# Substitutions in a minibinder against an Xre family regulator

The target is a DNA-binding Xre family transcriptional regulator from Actinomycetes.

Target sequence: MVELDYVWHLREIMAERGMFSTAELRPLLAARGVDLSPSQVYRLVVDKPERLSLRTLMALLDILGCAMHDLIEPLPARTVGE

Starting binder sequence: SKERERVKRKIEEAEQMFKELVELRKEPGVPRKRLSKLFQDGLIVTHNFEQFLKNPGGREYLKKGNKLLEESEKEFEKLKKENEERKAAQ

The predicted pose of the binder on its target:
């Protein structure tokens, strides 16, 4: 079985942009039509999302001024023993 | 209150650590997973302190924020020391 994984860089990019609080992200997402609860925004930043809508992805790229590969870094596939 | 002002200063400490982390991230050879963990932990710290300031009866937020900030500062100092040692050995 092959395992696929990725690195989620949102936290690092936010810090590079002077955003040091998850609360700062919520109004920026709302301005772009993405209404997430405070808990959802917290998990989006602090955790690594298993699912992400394309609307949210596009909003994040616009907010951060970055390319998709800056935010989501695919990792080399790993073979897991069966 | 004195406790409220102390928490605000700890948020400033976390923000200063973030700024230093951004600079450290620019250097080659610094372990990416450890940097990522520090960014994650810093956001957890600021979140918990902000939650405490909004609801001072939430002592759990203060306790968690304090513990994680202390742990994060220790890990950050270790990472910086290892980085300086690596550079000196080059």
């Amino acid at each position: 079985m092959v395992e696929l994984d990725y690195v989620w860089h949102l936290r690092e990019i936010m810090a590079e942009r002077g955003m040091f609080s998850t609360a700062e992200l919520r109004p920026l997402l709302a301005a772009r039509g993405v209404d997430l609860s405070p808990s959802q925004v917290y998990r989006l930043v602090v955790d690594k999302p298993e699912r992400l809508s394309l609307r949210t992805l596009m909003a994040l790229l616009d907010i951060l001024g970055c390319a998709m590969h800056d935010l989501i870094e695919p990792l080399p596939a790993r073979t897991v023993g069966e | 209150s004195k406790e409220r002002e102390r928490v605000k200063r700890k948020i400033e400490e976390a923000e200063q650590m973030f700024k230093e982390l951004v600079e450290l991230r620019k250097e080659p050879g610094v372990p990416r997973k450890r940097l990522s963990k520090l960014f994650q932990d810093g956001l957890i710290v600021t979140h918990n302190f902000e939650q405490f300031l909004k609801n001072p009866g939430g002592r759990e937020y203060l306790k968690k924020g304090n513990k994680l900030l202390e742990e994060s500062e220790k890990e950050f100092e270790k990472l910086k020391k290892e980085n300086e040692e690596r550079k000196a050995a080059q």

All structures and binding outcomes below are computational predictions, and none comes from an assay.

## Trial 1

R25Y sharply decreases predicted affinity relative to the starting design, which is the first incumbent (the best design so far). In binder helix 1, R25 rests against target E12 and forms a salt bridge with E16. The variant cannot be placed reliably on the target, plausibly because tyrosine offers these acidic residues no positive charge.

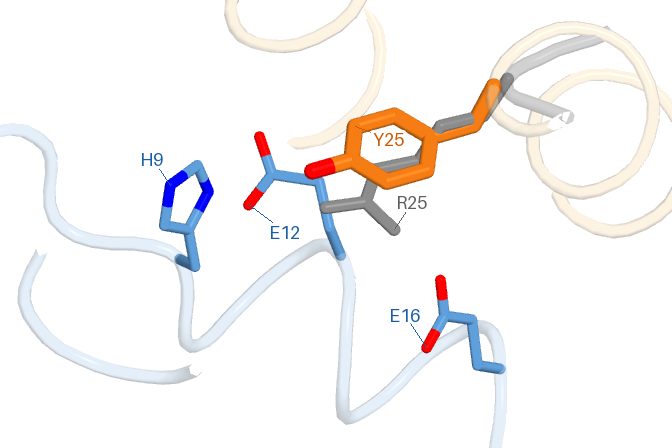
R25Y is overlaid on the incumbent's pose near target H9, E12 and E16, with the old side chain gray, the new one orange and target residues blue. Only one of the repeated predictions is pictured each time, with dashes for its possible hydrogen bonds; only those that persist from model to model count as bonds in the text.

## Trial 2

With V22F and R25F, the binder is predicted to bind much worse. V22, also in helix 1, lies against target A15 and E16, and the variant's position is uncertain. A ring may crowd the space that valine fills, although the lost R25 salt bridge could account for the result alone.

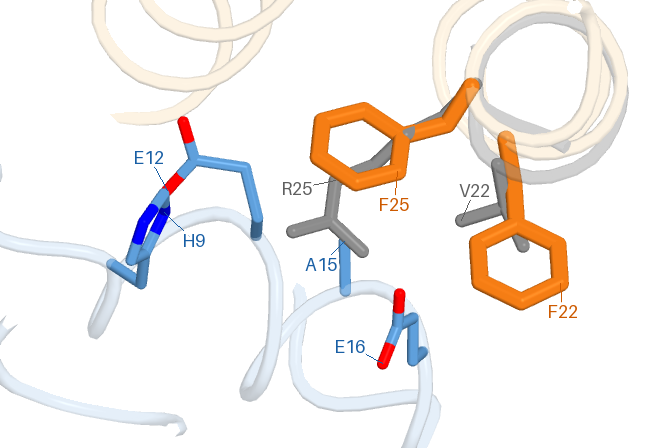
V22F and R25F are overlaid on the incumbent's pose near target H9, E12, A15 and E16.

## Trial 3

E50K causes a large decrease in predicted affinity. E50, in binder helix 2, hydrogen-bonds to target S21, and no dependable binding mode emerges with lysine. The substitution reverses the charge and removes a hydrogen-bond acceptor, either of which may matter beside this serine.

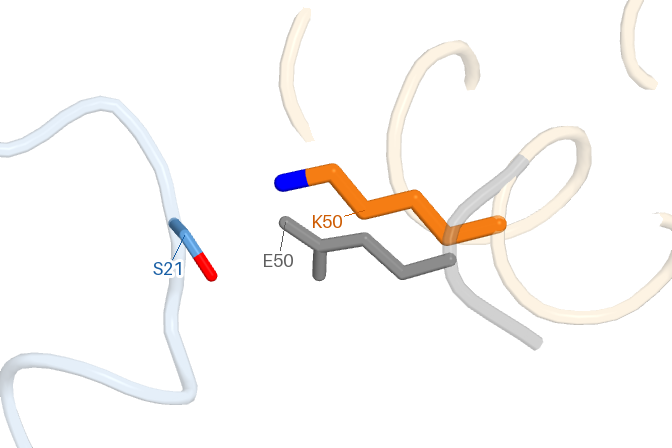
E50K is shown with target S21.

## Trial 4

The variant carrying F18N and V22I is predicted to bind far worse. F18, in helix 1, packs against target F20, and the complex becomes ill-defined after the substitutions. Asparagine gives up a broad hydrophobic surface and isoleucine adds bulk beside target A15, but their effects cannot be separated.

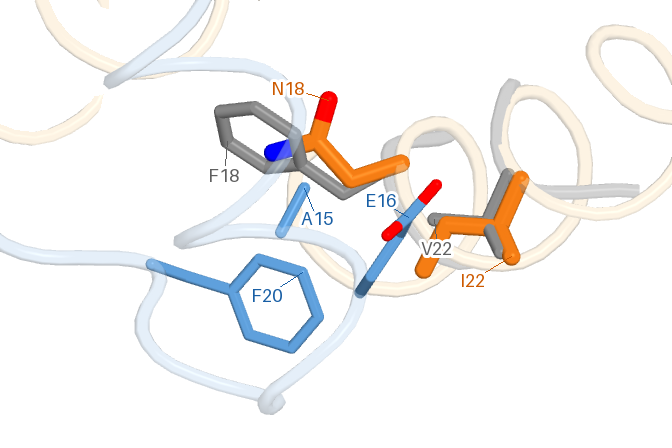
V22I and F18N are shown with target A15, E16 and F20.

## Trial 5

Predicted affinity decreases with S36V and T46V. In binder helix 2, S36 hydrogen-bonds to target R11 and E12, and T46 to the backbone of target F20. The new V36 only grazes its former partners, while binder V46 rests against target S21. Both hydroxyls are gone, and nonpolar contact apparently does not make up for their hydrogen bonds.

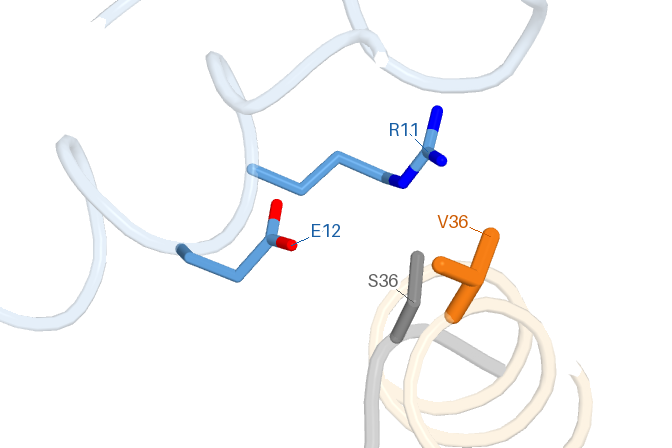
S36V is shown with target R11 and E12.

## Trial 6

Together, L43K and I44V greatly decrease predicted affinity. L43, in helix 2, nestles among target R11, F20, S21 and T22, while its neighbor I44 touches target V46. The variant has no well-defined placement. Burying a positive charge near target R11 is probably costly, and shortening residue 44 may contribute.

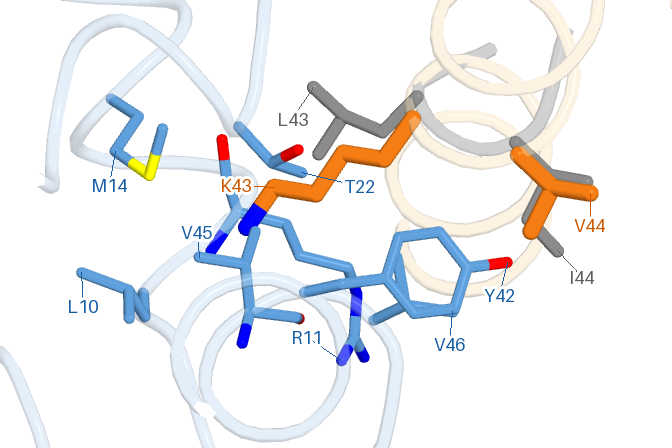
L43K and I44V are overlaid on the incumbent's pose near target L10, R11, M14, T22, Y42, V45 and V46.

## Trial 7

The pair R25S and E50A is predicted to bind much worse. The short replacements can reproduce neither the salt bridge to target E16 nor the hydrogen bond to target S21, and the docking is unresolved. Since neither adds bulk, missing polar interactions are a likelier explanation than crowding.

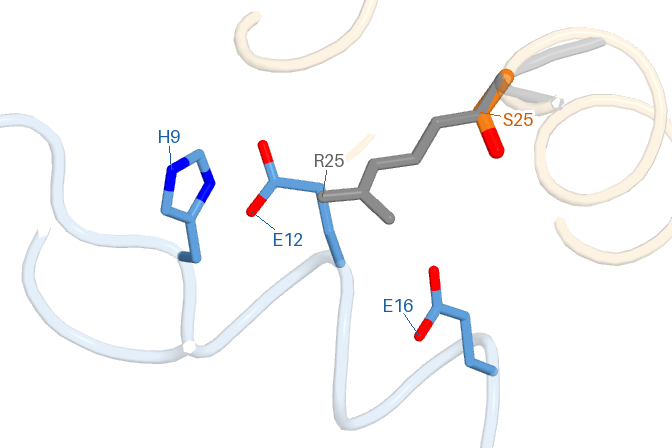
R25S is overlaid on the incumbent's pose near target H9, E12 and E16.

## Trial 8

Predicted affinity increases with R32K and N66D, and this variant becomes the incumbent. R32, in helix 2, forms a salt bridge with target E73, which K32 scarcely reaches. Residue 66, in helix 3, has no persistent target contact before or after. The contacts do not explain the gain, and neither substitution can be credited alone.

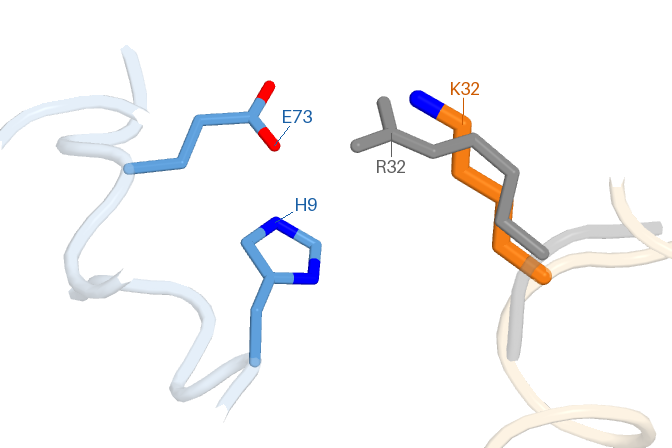
R32K is shown with target H9 and E73.

## Trial 9

F39R with Q40I produces a steep decrease in predicted affinity. In helix 2, F39 covers target E12 and A15, while Q40 lies against target R11 and V46 and hydrogen-bonds to the latter's backbone. The variant yields no trustworthy arrangement. Arginine may be a poor replacement for a ring over alanine, and branched isoleucine may fit less well than a flexible side chain.

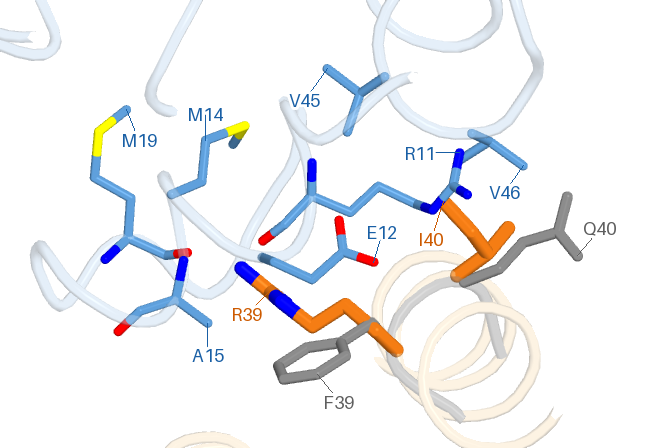
Q40I and F39R are overlaid on the incumbent's pose near target R11, E12, M14, A15, M19, V45 and V46.

## Trial 10

Combining R25Y with I44F gives a variant predicted to bind far worse. In this incumbent, R25 hydrogen-bonds to target H9 as well as contacting E12 and E16, and I44 still touches target V46. The variant's orientation is uncertain. Because R25Y alone has a similar effect in trial 1, little can be inferred about F44.

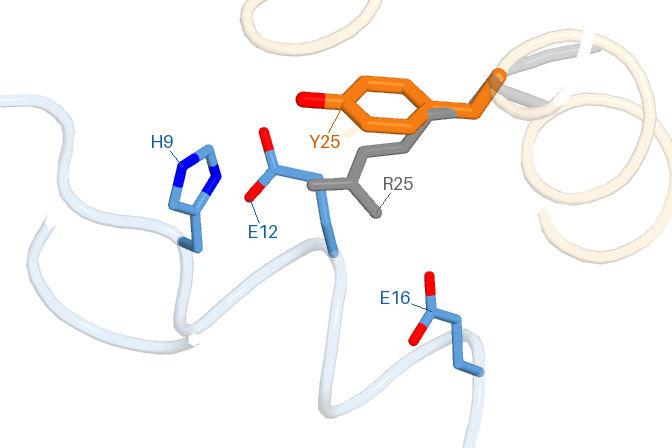
R25Y is overlaid on the incumbent's pose near target H9, E12 and E16.

## Trial 11

With F18L and H47M, predicted affinity decreases markedly. L18 keeps the contact with target F20, and M47, in helix 2, keeps the one with target Y42. Elsewhere, binder L43 loses touch with target S21 and T22, while binder K32 gains a salt bridge to target E73. Flat rings at one or both substituted positions may seat the binder better against these aromatic partners.

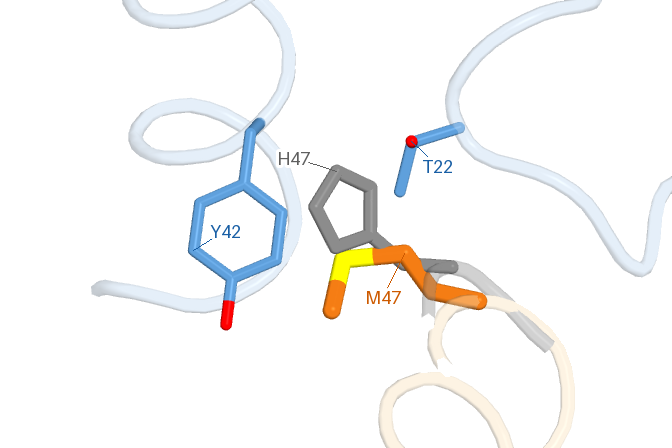
H47M is shown with target T22 and Y42.

## Trial 12

L43D alone is predicted to bind much worse. Leucine's packing against target R11, F20, S21 and T22 gives way to a complex with no reliable geometry. Even with an arginine nearby, a short carboxylate seems unsuitable, which suggests that this site needs nonpolar bulk.

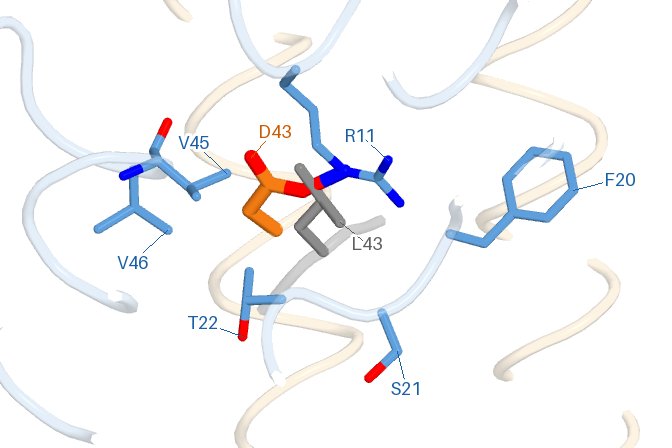
L43D is shown with target R11, F20, S21, T22, V45 and V46.

## Trial 13

Q40K increases predicted affinity and is carried forward in the new incumbent. Lysine preserves the packing against target R11 and V46 but loses glutamine's hydrogen bond to the V46 backbone, so that bond appears dispensable. Its positive charge might complement nearby target D47, but no salt bridge is seen, and the contacts leave the gain unexplained.

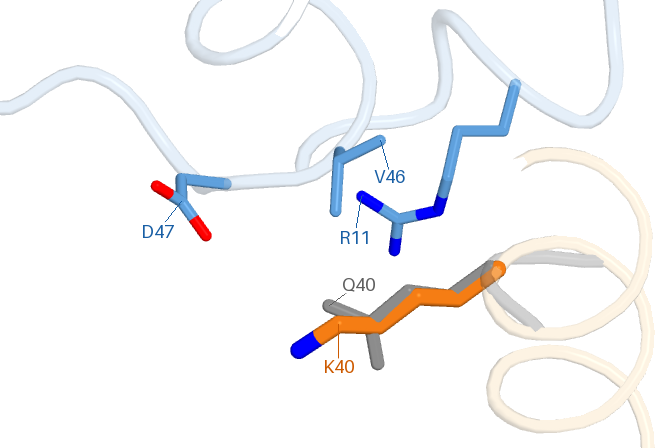
Q40K is shown with target R11, V46 and D47.

## Trial 14

Predicted affinity decreases sharply with F39I. Phenylalanine spans target E12 and A15, whereas the isoleucine variant finds no convincing position. Both residues are hydrophobic, so the reach and flat shape of the ring probably matter, and branching near the backbone may also suit the helix less well.

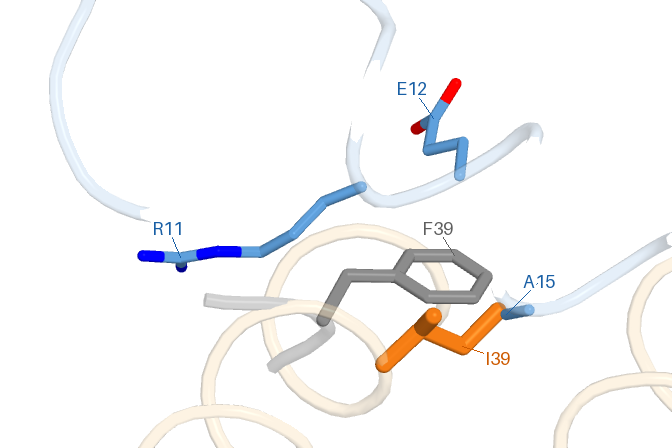
F39I is shown with target R11, E12 and A15.

## Trial 15

S36G and F39L together are predicted to bind far worse. Glycine removes the hydroxyl that bonds to target R11 in the incumbent and may loosen helix 2, while leucine removes the ring over target E12 and A15. The binding mode is unresolved. The result agrees with trials 5 and 14 but isolates neither substitution.

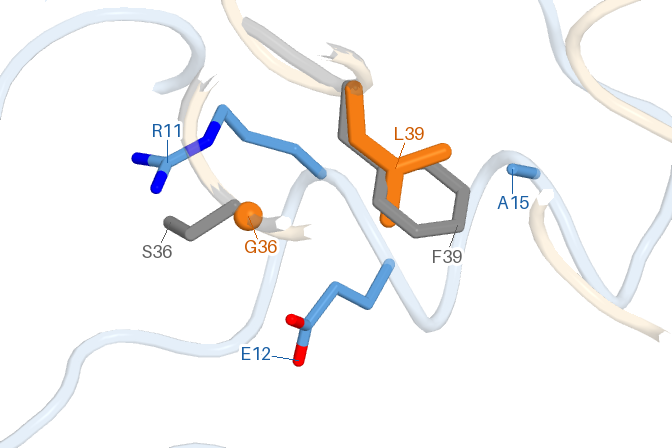
F39L and S36G are shown with target R11, E12 and A15.

## Trial 16

K19R and L43F bring a large increase in predicted affinity, and both enter the incumbent. In helix 1, R19 packs against target F20 just as lysine does. F43 retains leucine's contacts with target R11, F20, S21 and T22 and extends to M14, M19 and V45. Fuller occupation of this largely hydrophobic pocket is a plausible explanation, although a contribution from R19 cannot be excluded.

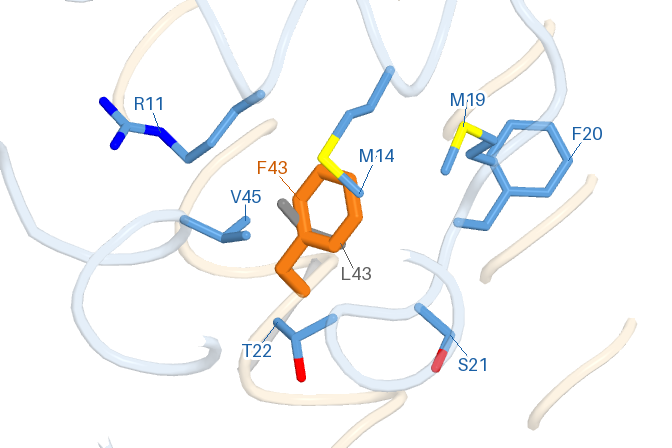
L43F is shown with target R11, M14, M19, F20, S21, T22 and V45.

## Trial 17

The variant with R19K and F39W is predicted to bind worse. K19 still touches target F20. W39 adds target R11 to the contacts with E12 and A15, and binder R25 gains a salt bridge to target E12. These additions do not explain the decline, which could reflect an oversized ring, the return to lysine, or both.

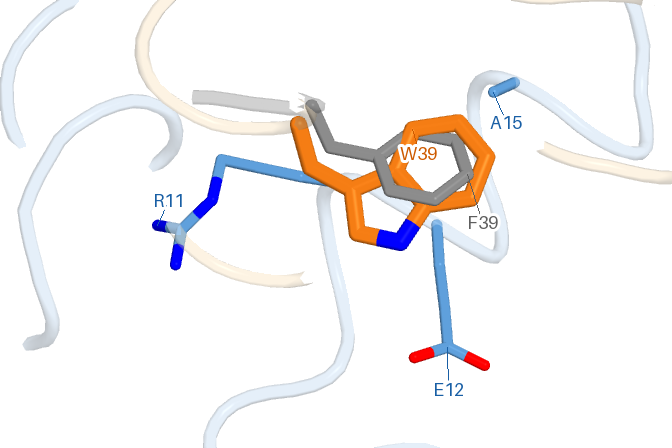
F39W is shown with target R11, E12 and A15.

## Trial 18

K40R with F43M decreases predicted affinity. R40 keeps the packing on target R11 and V46 and restores the hydrogen bond to the V46 backbone. M43 still reaches target R11, M14, F20, S21 and V45 but loses M19 and T22. Binder K32 also gains a salt bridge to target E73, and binder F39 touches target R11. Poorer filling of the pocket may outweigh these additions, though R40 could share responsibility.

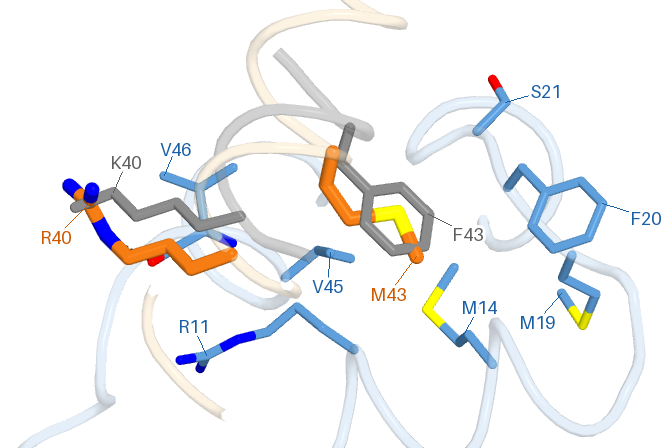
F43M and K40R are shown with target R11, M14, M19, F20, S21, V45 and V46.

## Final design and target preferences

The best design overall comes from trial 16 and carries K19R, R32K, Q40K, L43F and N66D. It has a confidently modelled interface and is predicted to bind far better than the starting design.

Final binder sequence: SKERERVKRKIEEAEQMFRELVELRKEPGVPKKRLSKLFKDGFIVTHNFEQFLKNPGGREYLKKGDKLLEESEKEFEKLKKENEERKAAQ

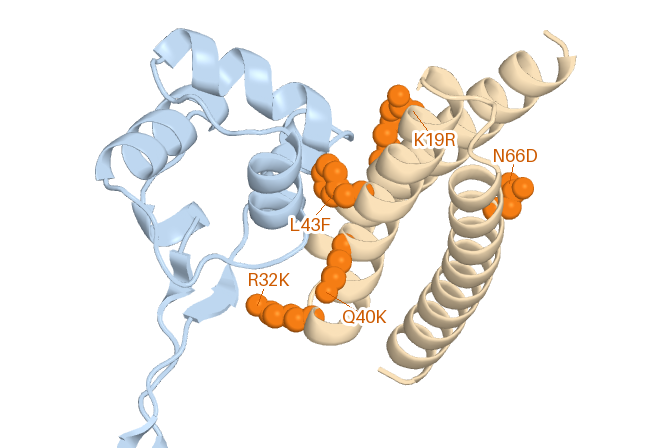
The final complex is shown with the target in pale blue, the binder in pale orange and side chains that differ from the start as orange spheres.

The predictions favor a hydrophobic center on binder helix 2. Phenylalanine at position 43 fills the pocket formed by target R11, M14, M19, F20, S21, T22 and V45, and phenylalanine at 39 covers target E12 and A15. Lysine is preferred to glutamine at 40. Target F20 is surrounded by binder E15, F18 and R19, while binder V22 meets target A15, I44 meets target V46 and H47 meets target Y42. Support for those side chains comes only from contacts or paired substitutions.

Around this center, the predictions favor specific polar partners: arginine at 25 for target E12 and E16, glutamate at 50 for target S21, and probably hydroxyls at 36 and 46 for target R11 and the F20 backbone. The salt bridge to target E73 and the hydrogen bond to the target V46 backbone both appear dispensable. The predictions argue against a charge at 43, a smaller aliphatic residue at 39, loss of the positive charge at 25 and charge reversal at 50.